User: The target is a hexapeptide repeat-containing transferase from Streptococcus, and the binder is an 80-residue minibinder.

Target sequence: MWVKDMFILGSGDQGLAVLSIYEGEVEGLVDIFEEGRFIGCKILDKTVLGGLKWFESLLLTLDRKPRAIVAFGDNFKREEIFCSYKNKVEYINVICNSARIFKHSFLGKGNFIGTNVTIQALVEIGDNNIINSGSIVSCNCKIGNNVNISPGVILSGNVKIDDNVFIGAGATVIHNVPENAVVVGTPGKIIKYRSV

Starting design: SKEPKVKLLMQFTAINPDGEEEPVHGLARIPASEVTKENIKRTIAETAARMEKTLAKKGYSNLKYVSYRLADLPEGFKVR

Here is the predicted structure of the unmutated complex.
Amino acid sequence: MWVKDMFILGSGDQGLAVLSIYEGEVEGLVDIFEEGRFIGCKILDKTVLGGLKWFESLLLTLDRKPRAIVAFGDNFKREEIFCSYKNKVEYINVICNSARIFKHSFLGKGNFIGTNVTIQALVEIGDNNIINSGSIVSCNCKIGNNVNISPGVILSGNVKIDDNVFIGAGATVIHNVPENAVVVGTPGKIIKYRSV
Amino acid sequence: SKEPKVKLLMQFTAINPDGEEEPVHGLARIPASEVTKENIKRTIAETAARMEKTLAKKGYSNLKYVSYRLADLPEGFKVR
């Protein structure tokens, strides 16, 4: 038995964002918290089919890896889920049709690229990132894994964003950002570091 | 553009390779016009047969049906 349609791992605001831009077929959403309060709820035209234990038990009965994306804003929880199913699902990118990705740029897997995002040339983007609506990633930028870039962010050329960084809405980032940093403002400034 | 389909979410139990009973789940899609009590029972039986083959390759045994639920019901839909 094989399920061709994509699973959205997460049933909150980021799950809605994925549903709203993904043009392929969605099987349904998975509640990534074990409380089960949202199971059976609809988000747009799709249902929260079960929790993670339900999803894991479903995977046992499938002949091929289903397609999935982790849809949760918090970097550490999103990373945890991504790593848990790395060898059990095929992680895909969800890219809005209005996003523009220039030639010679690389995108890993499990990334969300929102509305009107611009990714310029020679950009390298790893896995499991959120690059939200209206953001601009300038030439030669390098973005690691599990990064969350809020709407309207501008990364200047040759900026390196390390793993698990969060960049607040509207920030303009002109310097490299080390792992786990939280950056806000124009110009972007590190206001804290998140720890596991 | 696609024909409306109802999801059939099925719960079973099976014995894992360590000899312990655990829940396992199946999923099927049924066109809304074809959702009847008879077709649900047939779909459960067909799904169980396919799951049993897949689970046996992974060392599971003793697949047992527990329950089902429906999802993605069109507004006002009722099982015939």
């Amino acid at each position: 038995m094989w399920v061709k349609d994509m699973f959205i791992l997460g049933s909150g605001d980021q799950g809605l964002a994925v549903l709203s831009i993904y043009e392929g077929e969605v099987e349904g959403l998975v509640d990534i918290f074990e409380e089960g309060r949202f199971i059976g709820c609809k988000i747009l035209d799709k249902t929260v089919l079960g929790g993670l234990k339900w999803f894991e038990s479903l995977l046992l009965t499938l002949d091929r890896k289903p397609r999935a994306i982790v849809a949760f804003g918090d970097n550490f929880k999103r990373e945890e889920i991504f790593c848990s199913y790395k060898n059990k699902v095929e992680y895909i990118n969800v890219i809005c049709n209005s996003a523009r990705i220039f030639k010679h740029s690389f995108l890993g897997k499990g990334n969300f690229i929102g509305t009107n995002v611009t990714i310029q040339a020679l950009v390298e983007i790893g896995d499991n990132n959120i690059i939200n609506s209206g953001s601009i990633v300038s030439c030669n930028c390098k973005i690691g894994n599990n990064v969350n870039i809020s709407p309207g962010v501008i990364l200047s050329g040759n900026v390196k964003i390390d793993d698990n960084v969060f960049i607040g809405a509207g920030a303009t980032v002109i310097h490299n950002v080390p792992e786990n940093a939280v950056v806000v403002g124009t110009p972007g400034k590190i206001i804290k570091y998140r720890s596991v | 553009s696609k024909e409306p389909k109802v999801k059939l979410l099925m719960q079973f139990t099976a014995i894992n390779p360590d000899g312990e009973e655990e829940p396992v789940h199946g999923l099927a899609r049924i066109p809304a016009s074809e959702v009847t009590k008879e077709n649900i029972k047939r779909t459960i039986a067909e799904t169980a047969a396919r799951m049993e083959k897949t689970l046996a390759k992974k060392g599971y045994s003793n697949l047992k049906y527990v329950s089902y639920r429906l999802a993605d019901l069109p507004e006002g839909f009722k099982v015939r």

How does the design sit on the target?

Advisor: Its strands and first helix meet a target helix and the surface beside it. Binder H25 lies against target W54 and hydrogen-bonds to S57 and T61, while binder M51, T54 and L55 gather around target T61. Binder L9 rests on target L49, and binder L27 on target V3, E27 and L58. Binder K7 and R29 form salt bridges with target E27, and binder D72 hydrogen-bonds to target T47.

All structures and outcomes here are computed, and none is confirmed by experiment. Each candidate is made from, and compared with, the best design so far, called the reference.

User: Does H25N with L55F strengthen predicted binding?

Advisor: No, predicted binding stays about the same, so the starting design remains the reference. Binder N25 keeps contact with target W54, bonds to its backbone and also lies against S57 and L58. Binder F55 covers target L60 and T61 as leucine does. Both replacements appear to do much the same job as the originals.

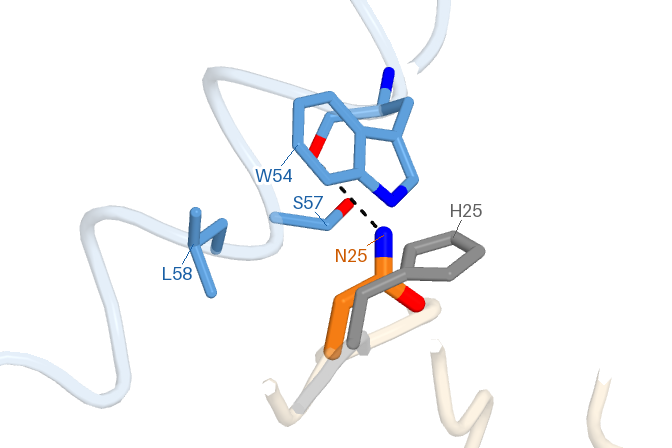
Binder mutation H25N, with the old side chain in gray, the new one in orange, and target W54, S57 and L58 in blue. These views use one predicted model apiece and draw its polar contacts as dashes; the text goes by what most predictions agree on, which may be fewer bonds.

User: How should L9I with T54Y be ranked against the reference?

Advisor: Far below it, by prediction. Binder I9 adds contact with target W54, and binder Y54 spreads over target T61, L62 and D63. However, the hydrogen bond to target D63 goes, binder L55 leaves target T61, and binder L27 leaves target V3. The bulky ring may unsettle its neighbours, though neither mutation is tested alone.

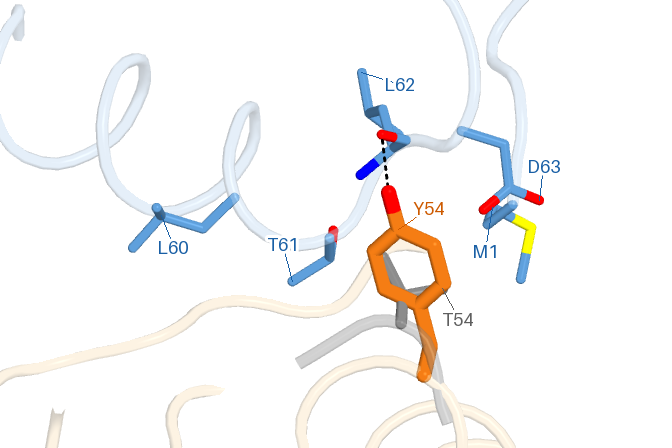
Binder mutation T54Y beside target T61, L62 and D63.

User: Tell me if K58F with L73Y compromises modelled binding.

Advisor: Yes, it is predicted to be compromised. Binder K58 hydrogen-bonds to the backbone of target L60, whereas phenylalanine has no side-chain donor and only grazes that residue. Binder Y73 loses the backbone hydrogen bond that L73 makes to target K42. Either loss could contribute.

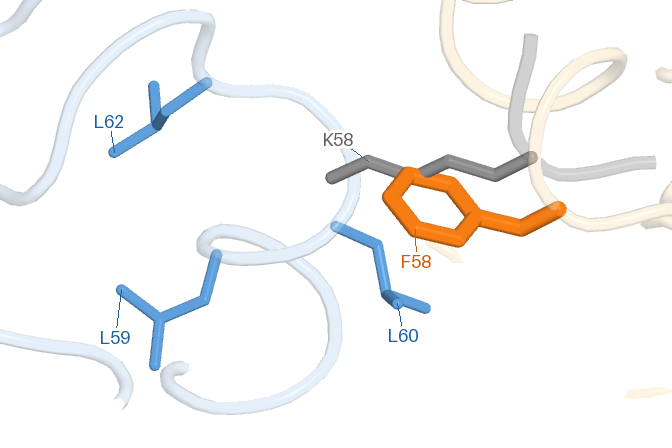
Binder mutation K58F near target L59, L60 and L62.

User: What would you expect from L27N with M51F?

Advisor: Expect much weaker binding. The binder cannot be placed reliably, so the new contacts are unknown. Asparagine may be too polar for the place binder L27 holds against target V3 and L58, or binder F51 may crowd target T61.

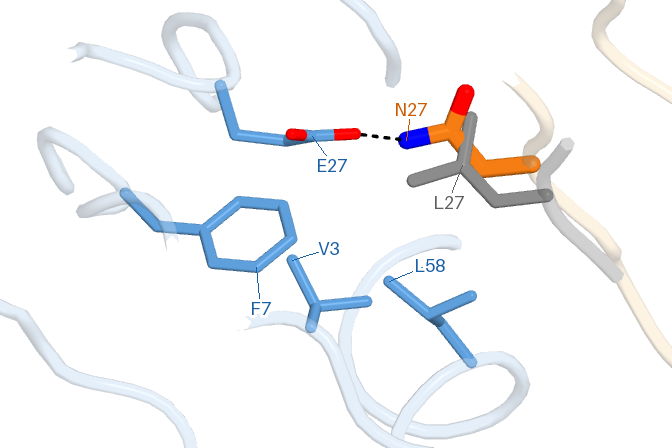
Binder mutation L27N with target V3, F7, E27 and L58.

User: How does K7S with E22Q alter recognition of the target?

Advisor: Predicted recognition improves, and this candidate becomes the reference. Binder S7 only brushes target E27, and the salt bridges to it from binder K7 and R29 both disappear. Meanwhile binder L9 reaches target W54, and binder L27 reaches target F7. Binder position 22 hardly meets target L60 either way. The new hydrophobic packing may outweigh the lost salt bridges, but the credit belongs to the pair.

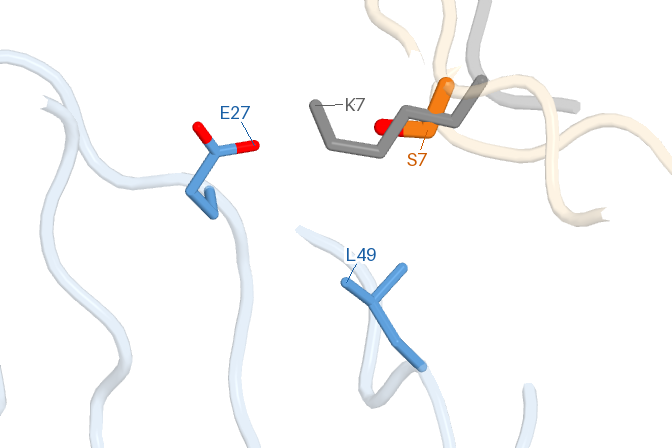
Binder mutation K7S near target E27 and L49.

User: Does M51V with Y60N strengthen predicted binding?

Advisor: No, it is predicted to weaken. Binder V51 still meets target T61, but binder L55 no longer does. Binder N60 also gives up the contact that tyrosine makes with target L60, plausibly leaving that hydrophobic side chain less covered.

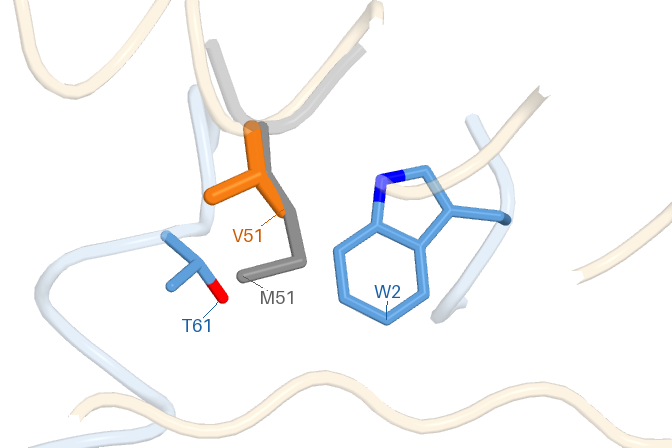
Binder mutation M51V with target W2 and T61.

User: Where should G26A with M51E rank?

Advisor: Far below the reference in predicted binding. Binder A26 makes only glancing contacts, as glycine does. Binder E51 stays on target T61, while binder L55 loses it. Burying a carboxylate without a partner could be costly, as could adding a methyl group at the glycine.

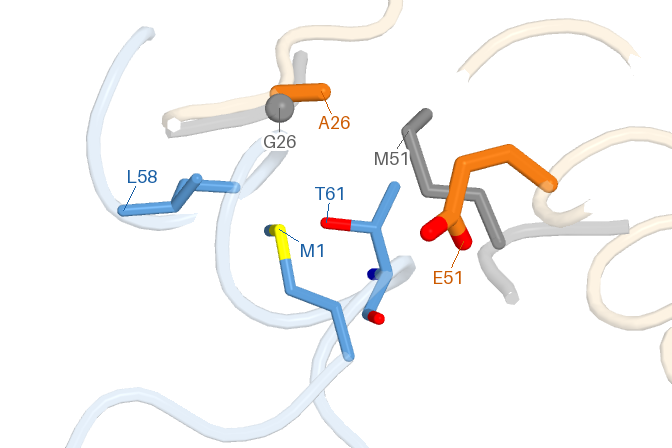
Binder mutations M51E and G26A with target M1, L58 and T61.

User: Tell me if H25L with Y60M is predicted to compromise binding.

Advisor: Yes, the predicted loss is large. Binder L25 lies against target W54, S57 and L58, but histidine's hydrogen bonding to S57 is gone. Binder M60 has no lasting hold on target L60, and binder L55 lets go of target L60 and T61. Both polar and hydrophobic contacts with the target helix seem to suffer.

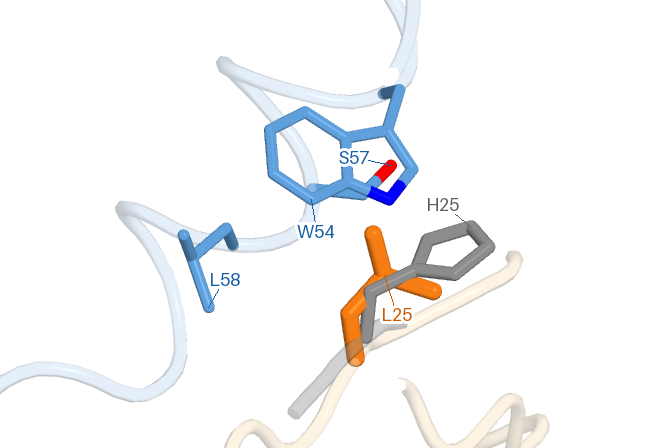
Binder mutation H25L beside target W54, S57 and L58.

User: What would you expect if M51Q and T54E were applied?

Advisor: Expect weaker binding, most likely. Binder Q51 adds a hydrogen bond to target T61, but the backbone of binder H25 loses its own. Binder E54 brings a negative charge close to target D63, where threonine is neutral, so repulsion is a plausible contributor.

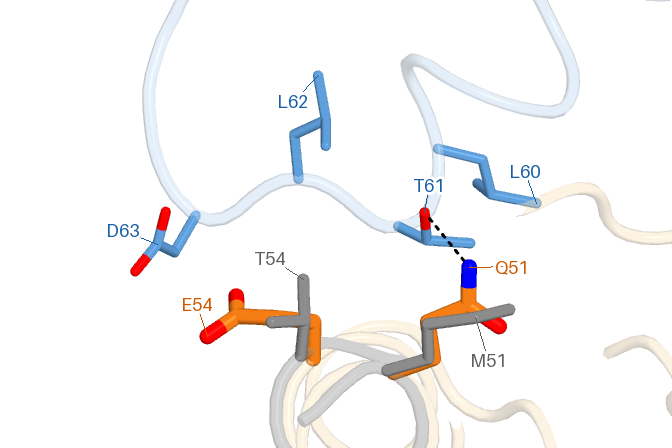
Binder mutations T54E and M51Q near target T61, L62 and D63.

User: How does S7W with K58Y change recognition?

Advisor: Predicted recognition worsens sharply, and no dependable arrangement of the complex emerges. Tryptophan may be too large for the space beside target E27, and tyrosine may fail to reproduce the bond from binder K58 to the backbone of target L60. Both ideas rest on the old contacts alone.

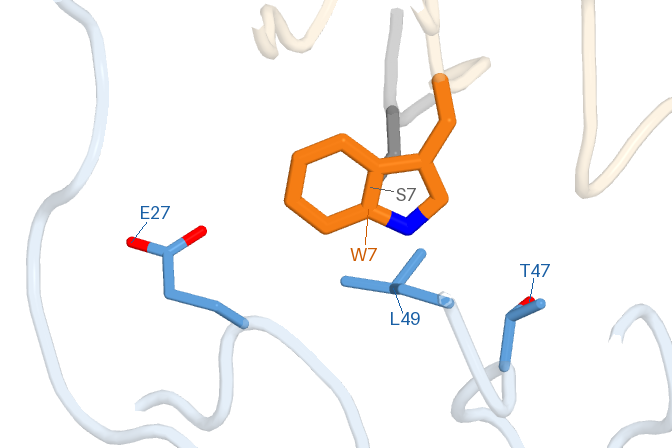
Binder mutation S7W with target E27, T47 and L49.

User: Does V24I with L27I strengthen modelled binding?

Advisor: No, modelled binding gets weaker. Binder I24 skims the target helix much as valine does. Binder I27 keeps target L49 and L58 but exchanges F7 for E27. Binder L9 also loses target W54, and binder H25 its backbone bond to target T61. Side-chain shape may matter here, since hydrophobic character is preserved.

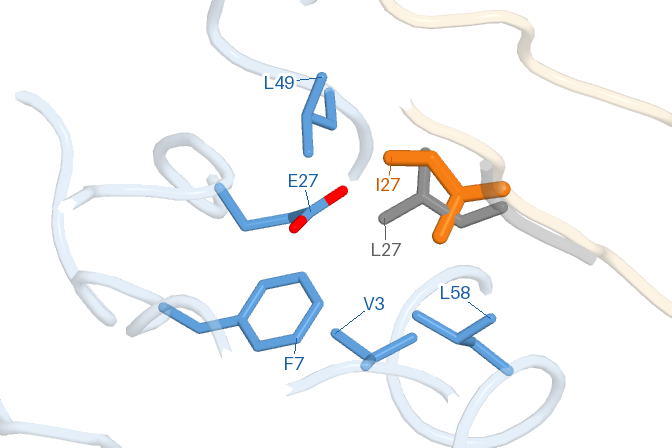
Binder mutation L27I among target F7, E27, L49 and L58.

User: How does V24A with A71H rank against the reference?

Advisor: Below it, according to the prediction. Binder A24 loses a faint contact with target L60, binder H71 rests on target T47 as alanine does, and binder H25 gains packing against target S57. These contacts do not explain the drop.

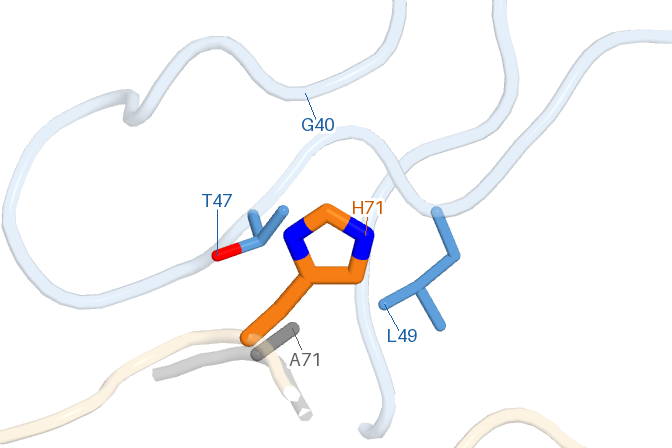
Binder mutation A71H near target G40, T47 and L49.

User: Tell me if T54V with L73V compromises predicted binding.

Advisor: It doesn't; predicted binding strengthens, and both mutations join the reference. Where binder T54 meets only target T61, V54 extends to L62 and D63. Valine has threonine's shape with a methyl in place of the hydroxyl, which may suit this partly hydrophobic spot. Binder position 73 stays in marginal contact with target K42, so the contacts point toward V54 without isolating it.

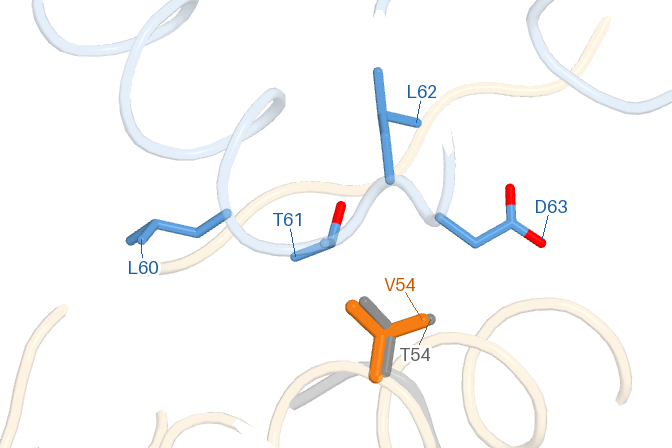
Binder mutation T54V beside target T61, L62 and D63.

User: What would you expect from V54D with D72K?

Advisor: Expect far weaker binding. Binder D54 loses valine's packing and puts its negative charge near target D63. Binder K72 abandons aspartate's hydrogen bonds to target T47 and turns a salt bridge with target K46 into a meeting of like charges. Binder K72 and R29 both gain salt bridges to target D5 and E27, but these apparently cannot compensate.

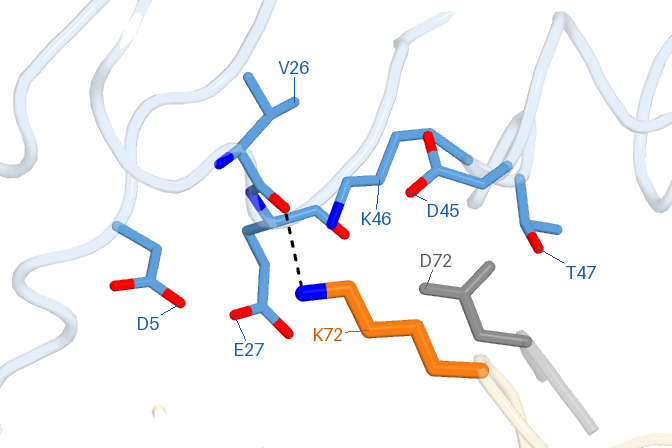
Binder mutation D72K with target D5, E27, K46 and T47.

User: How does V24Y with R29N alter the way the binder recognises the target?

Advisor: Recognition is predicted to become much worse, with no trustworthy placement of the binder. In the reference, binder V24 sits against target T61, where tyrosine might not fit. Removing binder R29 should ease repulsion from target K46, but any such benefit is not apparent in this pair.

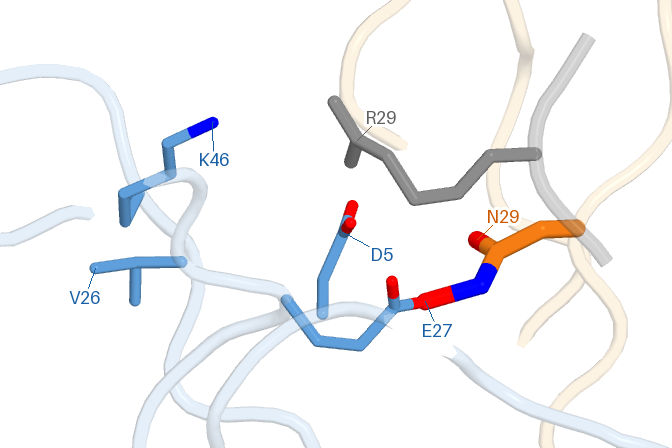
Binder mutation R29N near target D5, E27 and K46.

User: Does M51A with D72N strengthen predicted binding?

Advisor: No, it is predicted to stay about the same, and the reference is kept. Binder A51 still touches target T61, suggesting that methionine's length is not essential. Binder N72 loses the salt bridge to target K46, but keeps the hydrogen bonds to target T47 and adds one to the backbone of target E27. Binder R29 gains a salt bridge to target D5, so gains and losses may cancel.

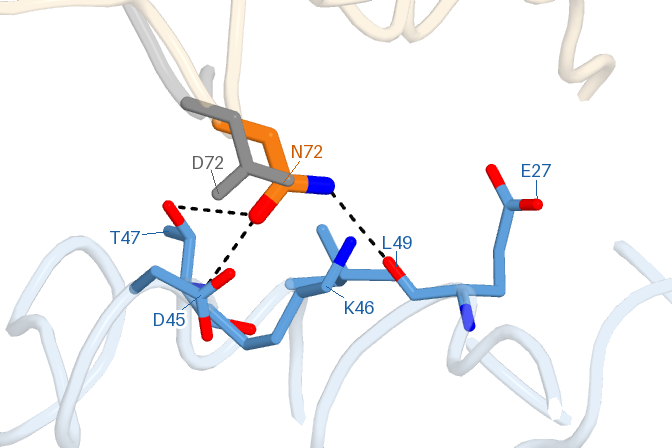
Binder mutation D72N with target E27, K46 and T47.

User: How should H25S with V35L be ranked?

Advisor: Above the reference in predicted binding, so it takes that place. Binder S25 gives up histidine's contact with target W54 but keeps hydrogen bonds to target S57 and T61. It adds packing against target L58 and a backbone-to-backbone bond with target S57, while the backbone of binder D72 loses its bond to target T47. A small polar residue may let the strand settle closer. Binder position 35 has no consistent target contact either way, although an indirect contribution remains possible.

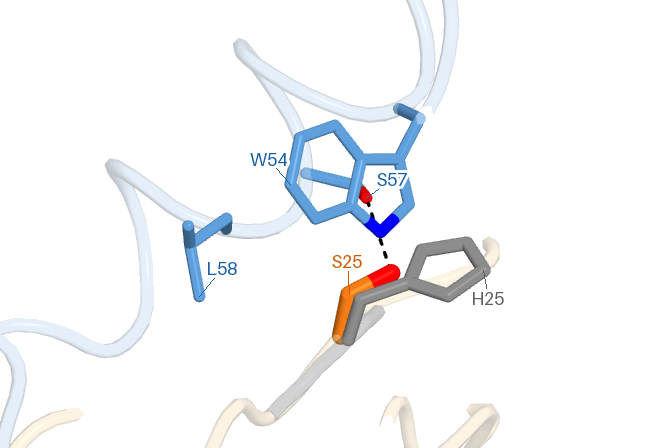
Binder mutation H25S beside target W54, S57 and L58.

User: Tell me if P23Y with V54K compromises modelled binding.

Advisor: Yes, modelled binding suffers. Binder K54 keeps target T61 and L62 but loses D63, forming no salt bridge despite the opposite charge. Binder Y23, like proline, scarcely reaches target S57. Nearby, binder V24 leaves target T61 and binder S25 loses its backbone pairing with target S57, so replacing proline may disturb the strand.

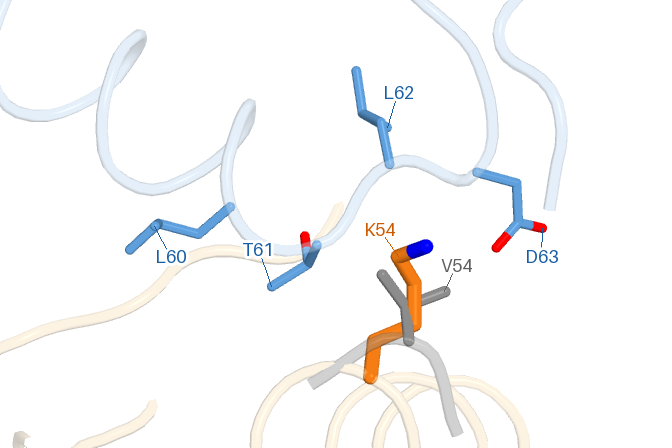
Binder mutation V54K near target T61, L62 and D63.

User: Which design is best overall?

Advisor: The one carrying K7S, E22Q, H25S, V35L, T54V and L73V. It is predicted to bind far better than the start, with a confidently modelled interface.

Final design: SKEPKVSLLMQFTAINPDGEEQPVSGLARIPASELTKENIKRTIAETAARMEKVLAKKGYSNLKYVSYRLADVPEGFKVR

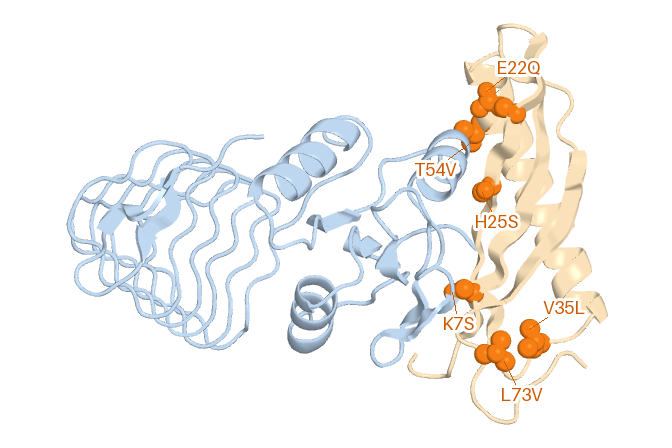
The whole final complex, with the target in pale blue, the binder in pale orange, and side chains that differ from the start as orange spheres.

User: What does this target want from a binder?

Advisor: The predictions favor a close fit along target W54 to D63, though paired mutations make each preference an inference. Binder position 25 does best with a small polar side chain that hydrogen-bonds to target S57, and position 54 with a compact hydrophobic one against target T61, L62 and D63. Around them, binder V24, L55 and Y60 cover target L60 and T61, and binder K58 donates a hydrogen bond to the target backbone. Methionine or alanine appears acceptable at binder position 51.

Beside that helix, the predictions favor leucines at binder positions 9 and 27 for the patch formed by target V3, F7, L49, W54 and L58. They also favor a small residue at binder position 7, and aspartate or asparagine at 72 to hydrogen-bond with target T47.

They disfavor candidates with charge or bulk at binder position 54, leucine at 25, glutamate at 51, lysine at 72, or aromatic rings at 7, 24 and 58. Snug packing and well-placed hydrogen bonds appear to count for more than salt bridges to target E27.